# Fitting a helical minibinder to a DUF3276 protein

The starting design is a 78-residue minibinder with four helices, and the prediction cannot settle on how it sits against its target, a DUF3276 family protein from Anaerolineae. Every structure and binding outcome described here is computed, not measured.

Target sequence: MVEQKSETVRAGSKTYFIDLKETKDGKPFLVITESRFKGEGDERERISIAVFLEYAEAFLNALQEMVPELEK

Starting binder: SEEERVIEKLREMIRNGAKKAYAIGNEIMIELLEVLGLEKSLEVIEEALEEYGSLSKEVLEALQHMKDTVEQGLRESQ

This is the structural model for those sequences.
Amino acid sequence: MVEQKSETVRAGSKTYFIDLKETKDGKPFLVITESRFKGEGDERERISIAVFLEYAEAFLNALQEMVPELEK
Amino acid sequence: SEEERVIEKLREMIRNGAKKAYAIGNEIMIELLEVLGLEKSLEVIEEALEEYGSLSKEVLEALQHMKDTVEQGLRESQ
């Protein structure tokens, strides 16, 4: 049983969430959500992805390599 | 039950041919994983592929994506 954990990153009109979830059989995974305000009324669009541990580790490593390229 | 609720959400997505089938399918897949677990989620998704995979390109692609993600989870648990 995993603890409830959620991290939020505010990015202007978008918000990113990283939530810790588990399958019924107890396997933990991350849900990464992008939520954006559509600009009319209170409507928001969301897309979520599920990422299991091995691929979450690979994604983190790839981000660490690529973020410095944004400074060039 | 929670199982029946989640499976009915999947059926509603398929019936409606939702314009945002990929995004809605991702949300449903996450619930399937939480409520049914890996093996039963795969069974439900495979049955949906057989029954509804020809309904539209969007439904087919969403269901195939859901299947691929559950299969990743199964491989990592081995």

Each mutant is built on the best design so far, the incumbent, and compared with it.

## The binder's second helix and tail

What does trimming the binder's second helix with I30->V do? I30 has no dependable contacts to begin with, and predicted binding is essentially unchanged. With one methyl group fewer, the binder's placement remains uncertain.

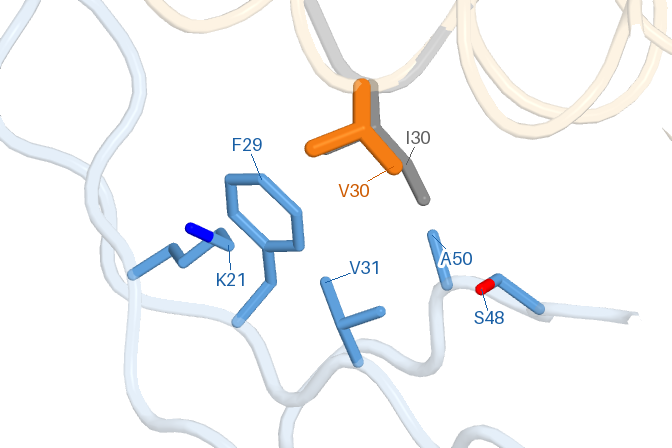
Binder mutation I30->V, with the old side chain in gray, the new one in orange, and target residues K21, F29, V31, S48 and A50 in blue. These views use one predicted model apiece and draw its polar contacts as dashes; some don't hold up in repeat predictions, and the text doesn't count them.

How about two aromatics, N26->Y in the second helix and S77->W in the tail? Neither original residue has an established partner. Predicted binding is weaker, and with no reliable pose, neither ring can be singled out as the cause.

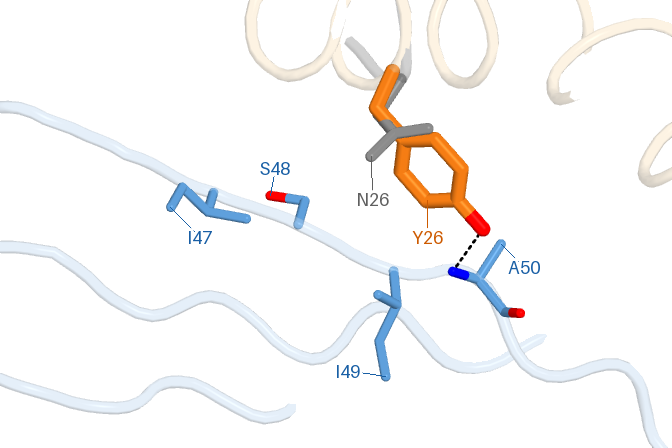
Binder mutation N26->Y with target residues I47, S48, I49 and A50.

Does a polar side chain suit binder position 30, as in I30->T? The calculation disfavors it, and the pose is still unresolved. Threonine is about the size of the tolerated valine, so its hydroxyl is the likelier problem, suggesting a preference for hydrophobic residues here.

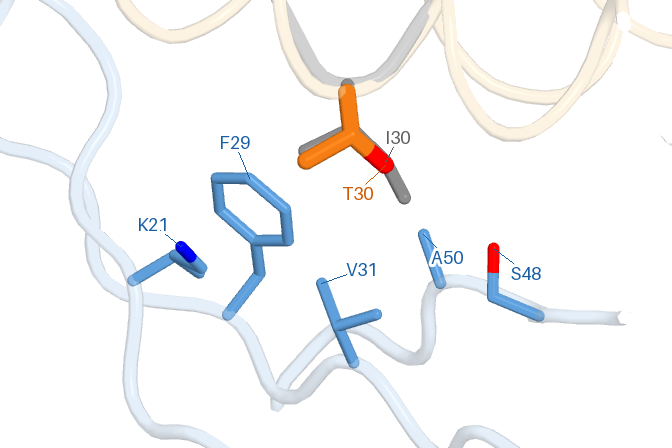
Binder mutation I30->T with target residues K21, F29, V31, S48 and A50.

What if the tail's serine, still without a clear partner, is lengthened by S77->Q? The mutation is predicted to be harmless but brings no gain or definite placement. The starting design remains the incumbent.

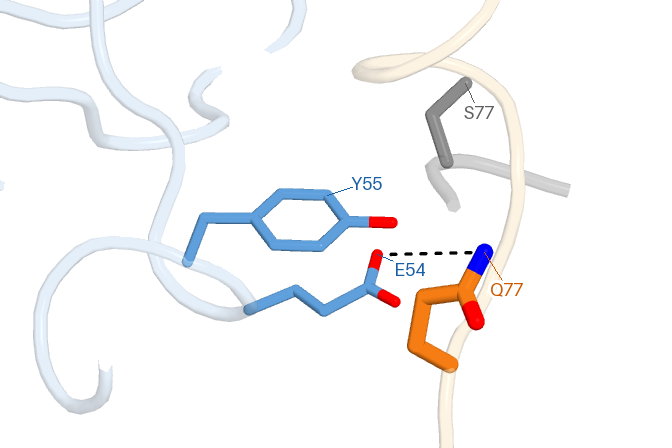
Binder mutation S77->Q with target residues E54 and Y55, the old binder overlaid on the new pose.

What comes of pairing K20->I, in the loop before the second helix, with V35->A, in the helix itself? Predicted binding is reduced. Contacts cannot be trusted before or after, so they offer no explanation.

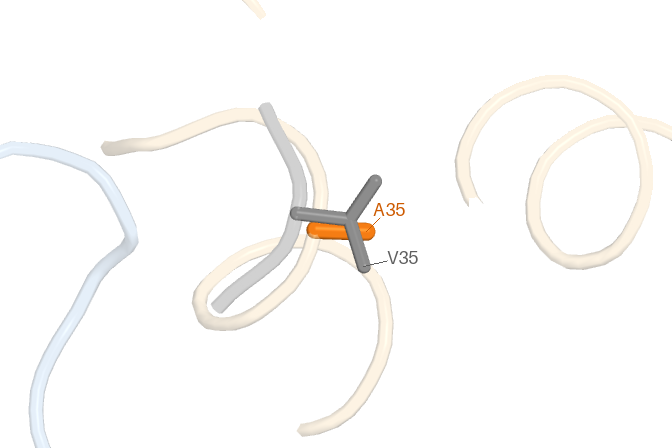
Binder mutation V35->A, with no target residue near enough to draw.

Does it matter if E76->D shortens an acidic tail residue that has no assignable contacts? Predicted binding is improved, and this mutant becomes the incumbent. The binder now takes a definite pose: D76 rests against target F52 and hydrogen-bonds to the backbone of target L53 and E54, while its own backbone bonds to target K27. L53 and E54 begin a helix, where exposed backbone NH groups commonly welcome a carboxylate. Aspartate keeps glutamate's charge, so its shorter reach probably makes the difference.

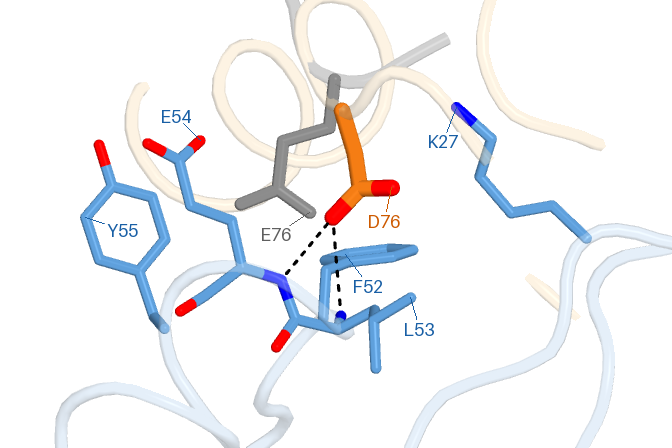
Binder mutation E76->D with target residues K27, F52, L53, E54 and Y55.

## The helices and the target's strands

What happens with H65->N and T69->V in the binder's fourth helix? H65 has no consistent partner, and T69 only grazes target A50 and F52. Predicted binding is stronger, and both mutations are carried forward. V69 now sits against target A50, N65 makes no lasting contact, and binder L38 gains a contact with target T23. Replacing a hydroxyl with a methyl plausibly suits the nonpolar A50, though the effects of the two mutations cannot be separated.

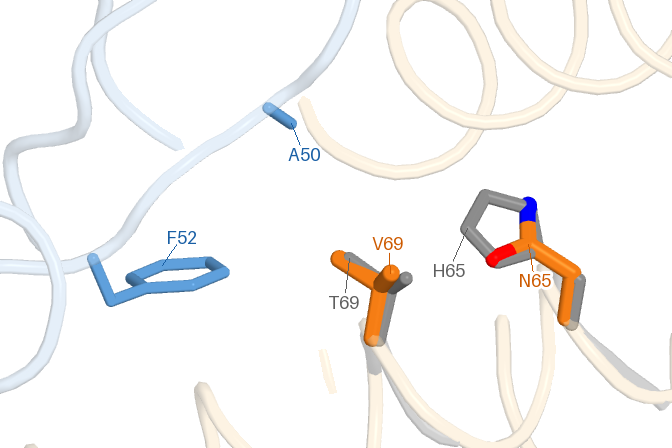
Binder mutations T69->V and H65->N with target residues A50 and F52.

How does the binder respond to M13->F in its first helix together with V35->A? M13 has no regular contact with the target, and V35 just brushes target K24. The pair is predicted to be highly damaging, and the pose becomes uncertain. A rigid ring might disturb the binder's own packing, but that is conjecture.

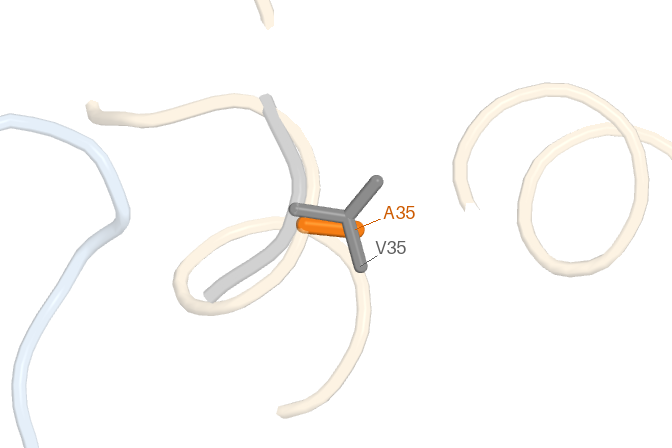
Binder mutation V35->A from the pair with M13->F, with no target residue in drawing range.

And V35->A alone, shrinking the side chain that brushes target K24? Predicted binding is reduced, though less severely, which implies that M13->F added to the previous loss. A35 still grazes K24, but binder L38 loses its packing against target T23. Valine may help hold this part of the binder in position.

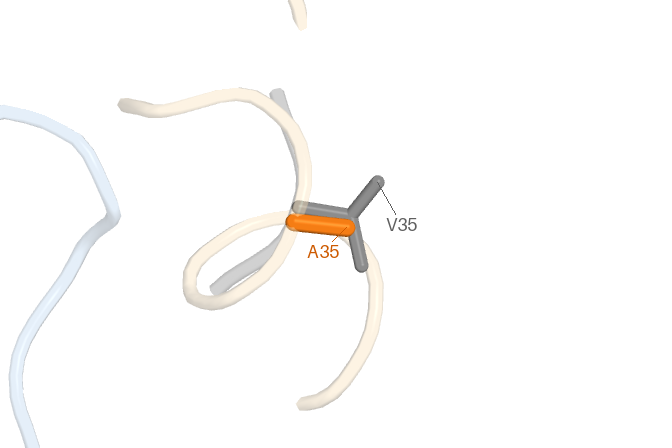
Binder mutation V35->A alone, with no target residue close enough to show.

What if V35->A comes with E50->K, a charge reversal at a third-helix site that does not engage the target? Predicted binding is much weaker. Again A35 grazes target K24 and binder L38 loses target T23, while K50 finds no partner. The reversal seems to add a cost that the contacts do not explain.

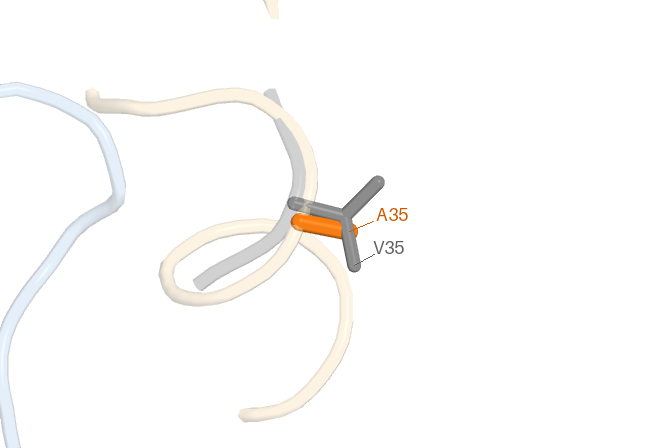
Binder mutation V35->A from the pair with E50->K, with no target residue near enough to appear.

Does neutralizing the next binder residue with E51->N make a difference? E51 has no persistent target contact, yet the mutation is disfavored by the calculation. N51 has none either, leaving the cause unclear.

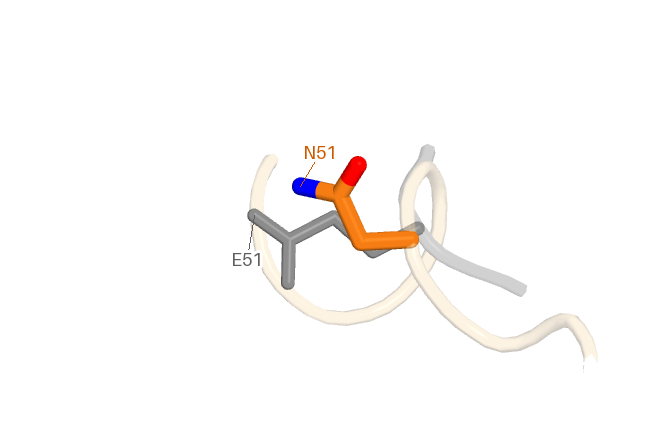
Binder mutation E51->N, with no target residue in drawing range.

What do L38->F in the third helix and S77->N in the tail do together? Binder L38 lies against target T23 and K27 and hydrogen-bonds through its backbone to target D25, while S77 also touches K27. Predicted binding is sharply reduced, and the binder loses its defined placement. Phenylalanine may be too bulky for leucine's spot, although the tail mutation could also be responsible.

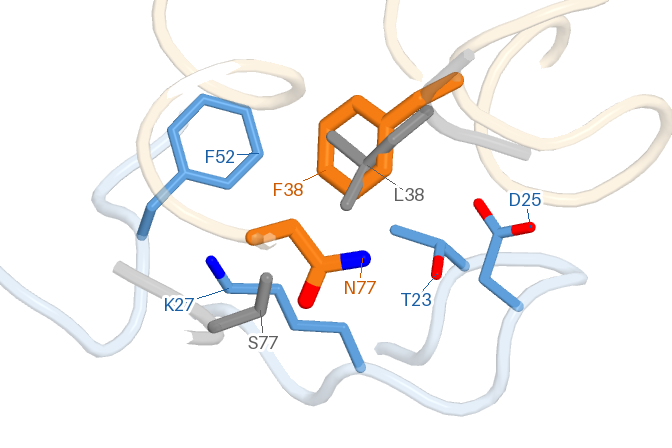
Binder mutations L38->F and S77->N with target residues T23, D25, K27 and F52.

How do L33->F in the second helix and Q72->M in the fourth fare? Binder L33 nestles among target T23, F29 and F52 and shares a backbone-to-backbone hydrogen bond with target K24, while Q72 leans on target Y55. The calculation strongly disfavors the pair, and no reliable pose remains. A ring could crowd the space that leucine fills, but neither mutation is tested alone.

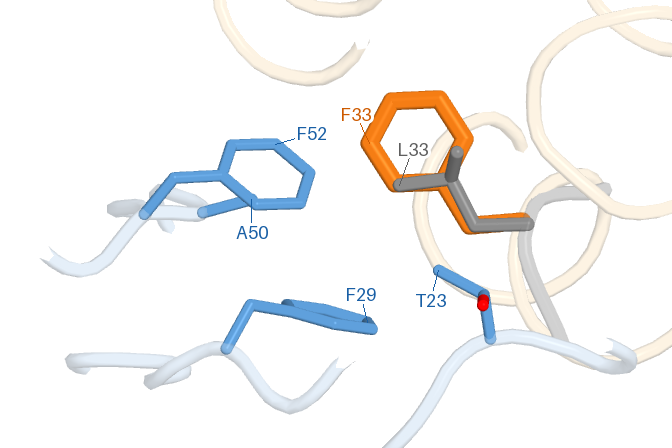
Binder mutation L33->F with target residues T23, F29, A50 and F52.

## Charged positions in and around the interface

What follows from R5->E, which reverses a first-helix charge with no stable target partner? It is predicted to be very harmful. E5 does not engage the target either, and a new contact between binder I30 and target A50 does not account for the loss. One possibility is repulsion within the binder, whose N-terminus is already rich in glutamate.

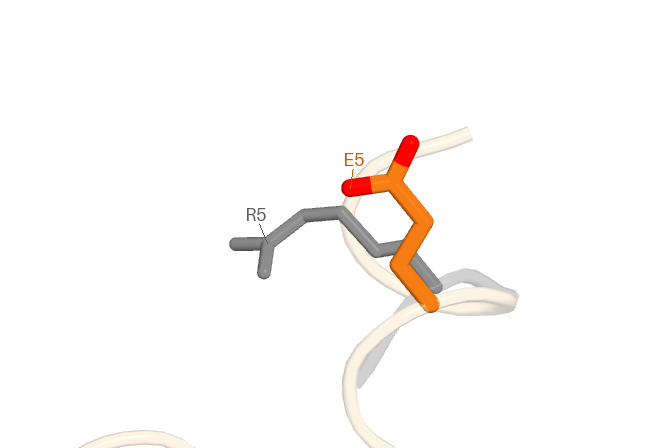
Binder mutation R5->E, with no target residue close enough to draw.

What about V69->W in the fourth helix with D76->I in the tail? In the incumbent, V69 touches target A50, while D76 touches target F52 and bonds to the backbone of target E54, close to that residue's like charge. Predicted binding is far weaker, and the pose is no longer dependable. Isoleucine removes the repulsion but cannot form side-chain hydrogen bonds, and tryptophan may not fit beside A50. Either could explain the result.

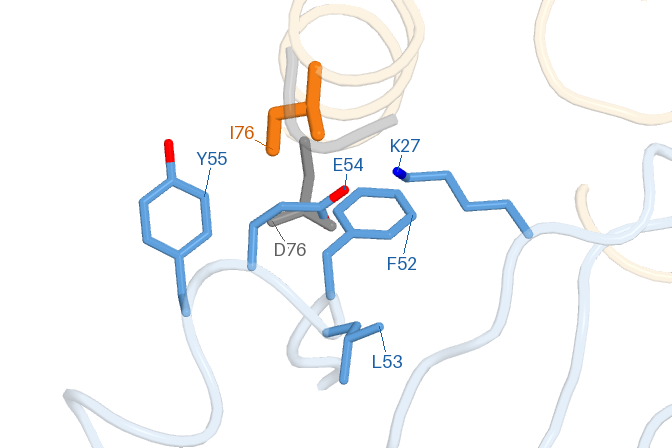
Binder mutation D76->I with target residues K27, F52, L53, E54 and Y55.

What is the effect of two binder loop mutations, K20->N and L55->K? K20 forms a salt bridge with target E45 but also lies near the positive target K38, and L55 has no regular partner. The pair is predicted to be advantageous and becomes part of the incumbent. Neither new residue makes a lasting target contact. Relief from K38 may outweigh the lost salt bridge, or lysine may suit the loop at 55 better than leucine does.

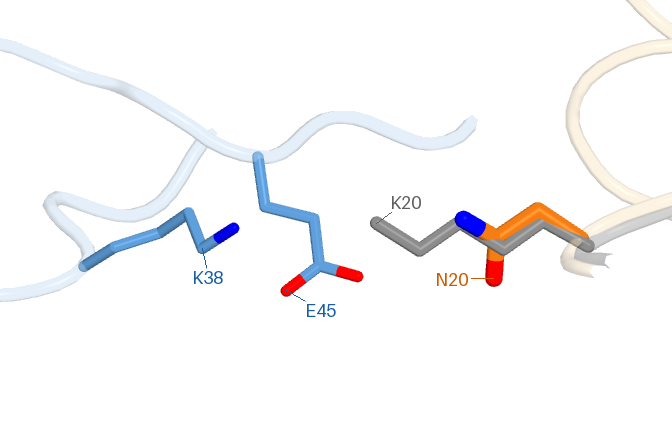
Binder mutation K20->N with target residues K38 and E45.

Does L60->R, adding a charge at a fourth-helix site with no consistent target contact, change anything? It is predicted to be tolerated, without benefit, so the incumbent stays. The arginine picks up no partner, which may be why it matters so little.

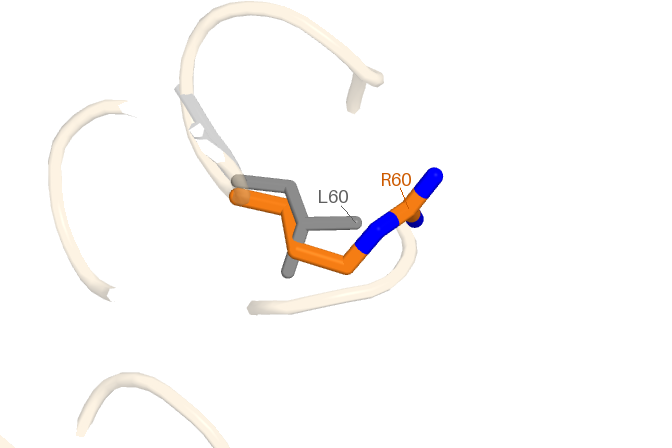
Binder mutation L60->R, with no target residue near enough to show.

How does E51->N behave in this incumbent, where binder E51 still does not engage the target? Predicted binding is about the same, and the mutation is not kept. N51 again has no partner, so its earlier cost may depend on the surrounding sequence or reflect variation between predictions.

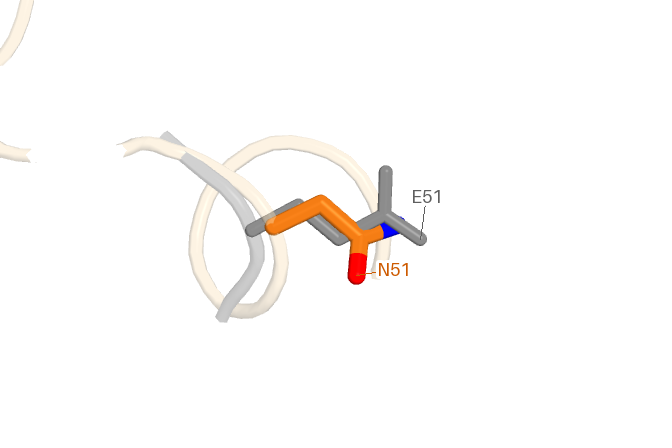
Binder mutation E51->N, with no target residue close enough to appear.

## The interface as a whole

The best design carries K20->N, L55->K, H65->N, T69->V and E76->D. Its predicted binding is far stronger than that of the starting design, and its interface is modelled with confidence.

Final binder: SEEERVIEKLREMIRNGAKNAYAIGNEIMIELLEVLGLEKSLEVIEEALEEYGSKSKEVLEALQNMKDVVEQGLRDSQ

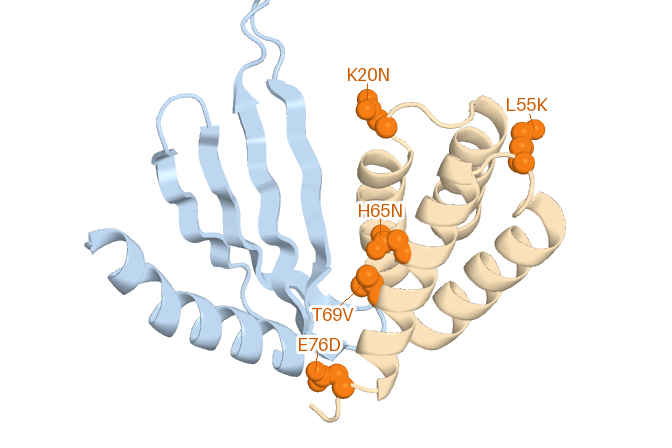
The final complex, with the target in pale blue, the binder in pale orange, and side chains that differ from the start as orange spheres.

The predictions favor a binder that lays aliphatic side chains across the target's strands. Binder I30 covers target K21, F29 and V31, binder L33 meets target T23, F29 and F52 while bonding to the K24 backbone, and binder L38 rests on target T23 and K27. Alongside them, binder Y22 and A23 touch target I47, binder N26 hydrogen-bonds to the backbone of target S48, and binder E34 forms a salt bridge with target K21.

The clearest single preference is for aspartate at binder position 76, where a short carboxylate can meet the backbone of target L53 and E54. Around it, binder Q72 lies on target Y55, the backbone of binder G73 bonds to target K27, and binder Q78 touches target P28 and L53. The binder's N65 with V69, and N20 with K55, are favored as pairs, although none is among the final design's main contacts.

The calculations also favor keeping binder position 30 hydrophobic and retaining V35, R5 and probably E50, despite the slight or absent target contacts of those three. They argue against adding aromatic bulk at binder positions 13, 26, 33, 38, 69 or 77, with the caveat that each of those rings came with a second mutation. What this target appears to want is medium-sized hydrophobic side chains on its strands and a short hydrogen-bond acceptor at the start of its helix.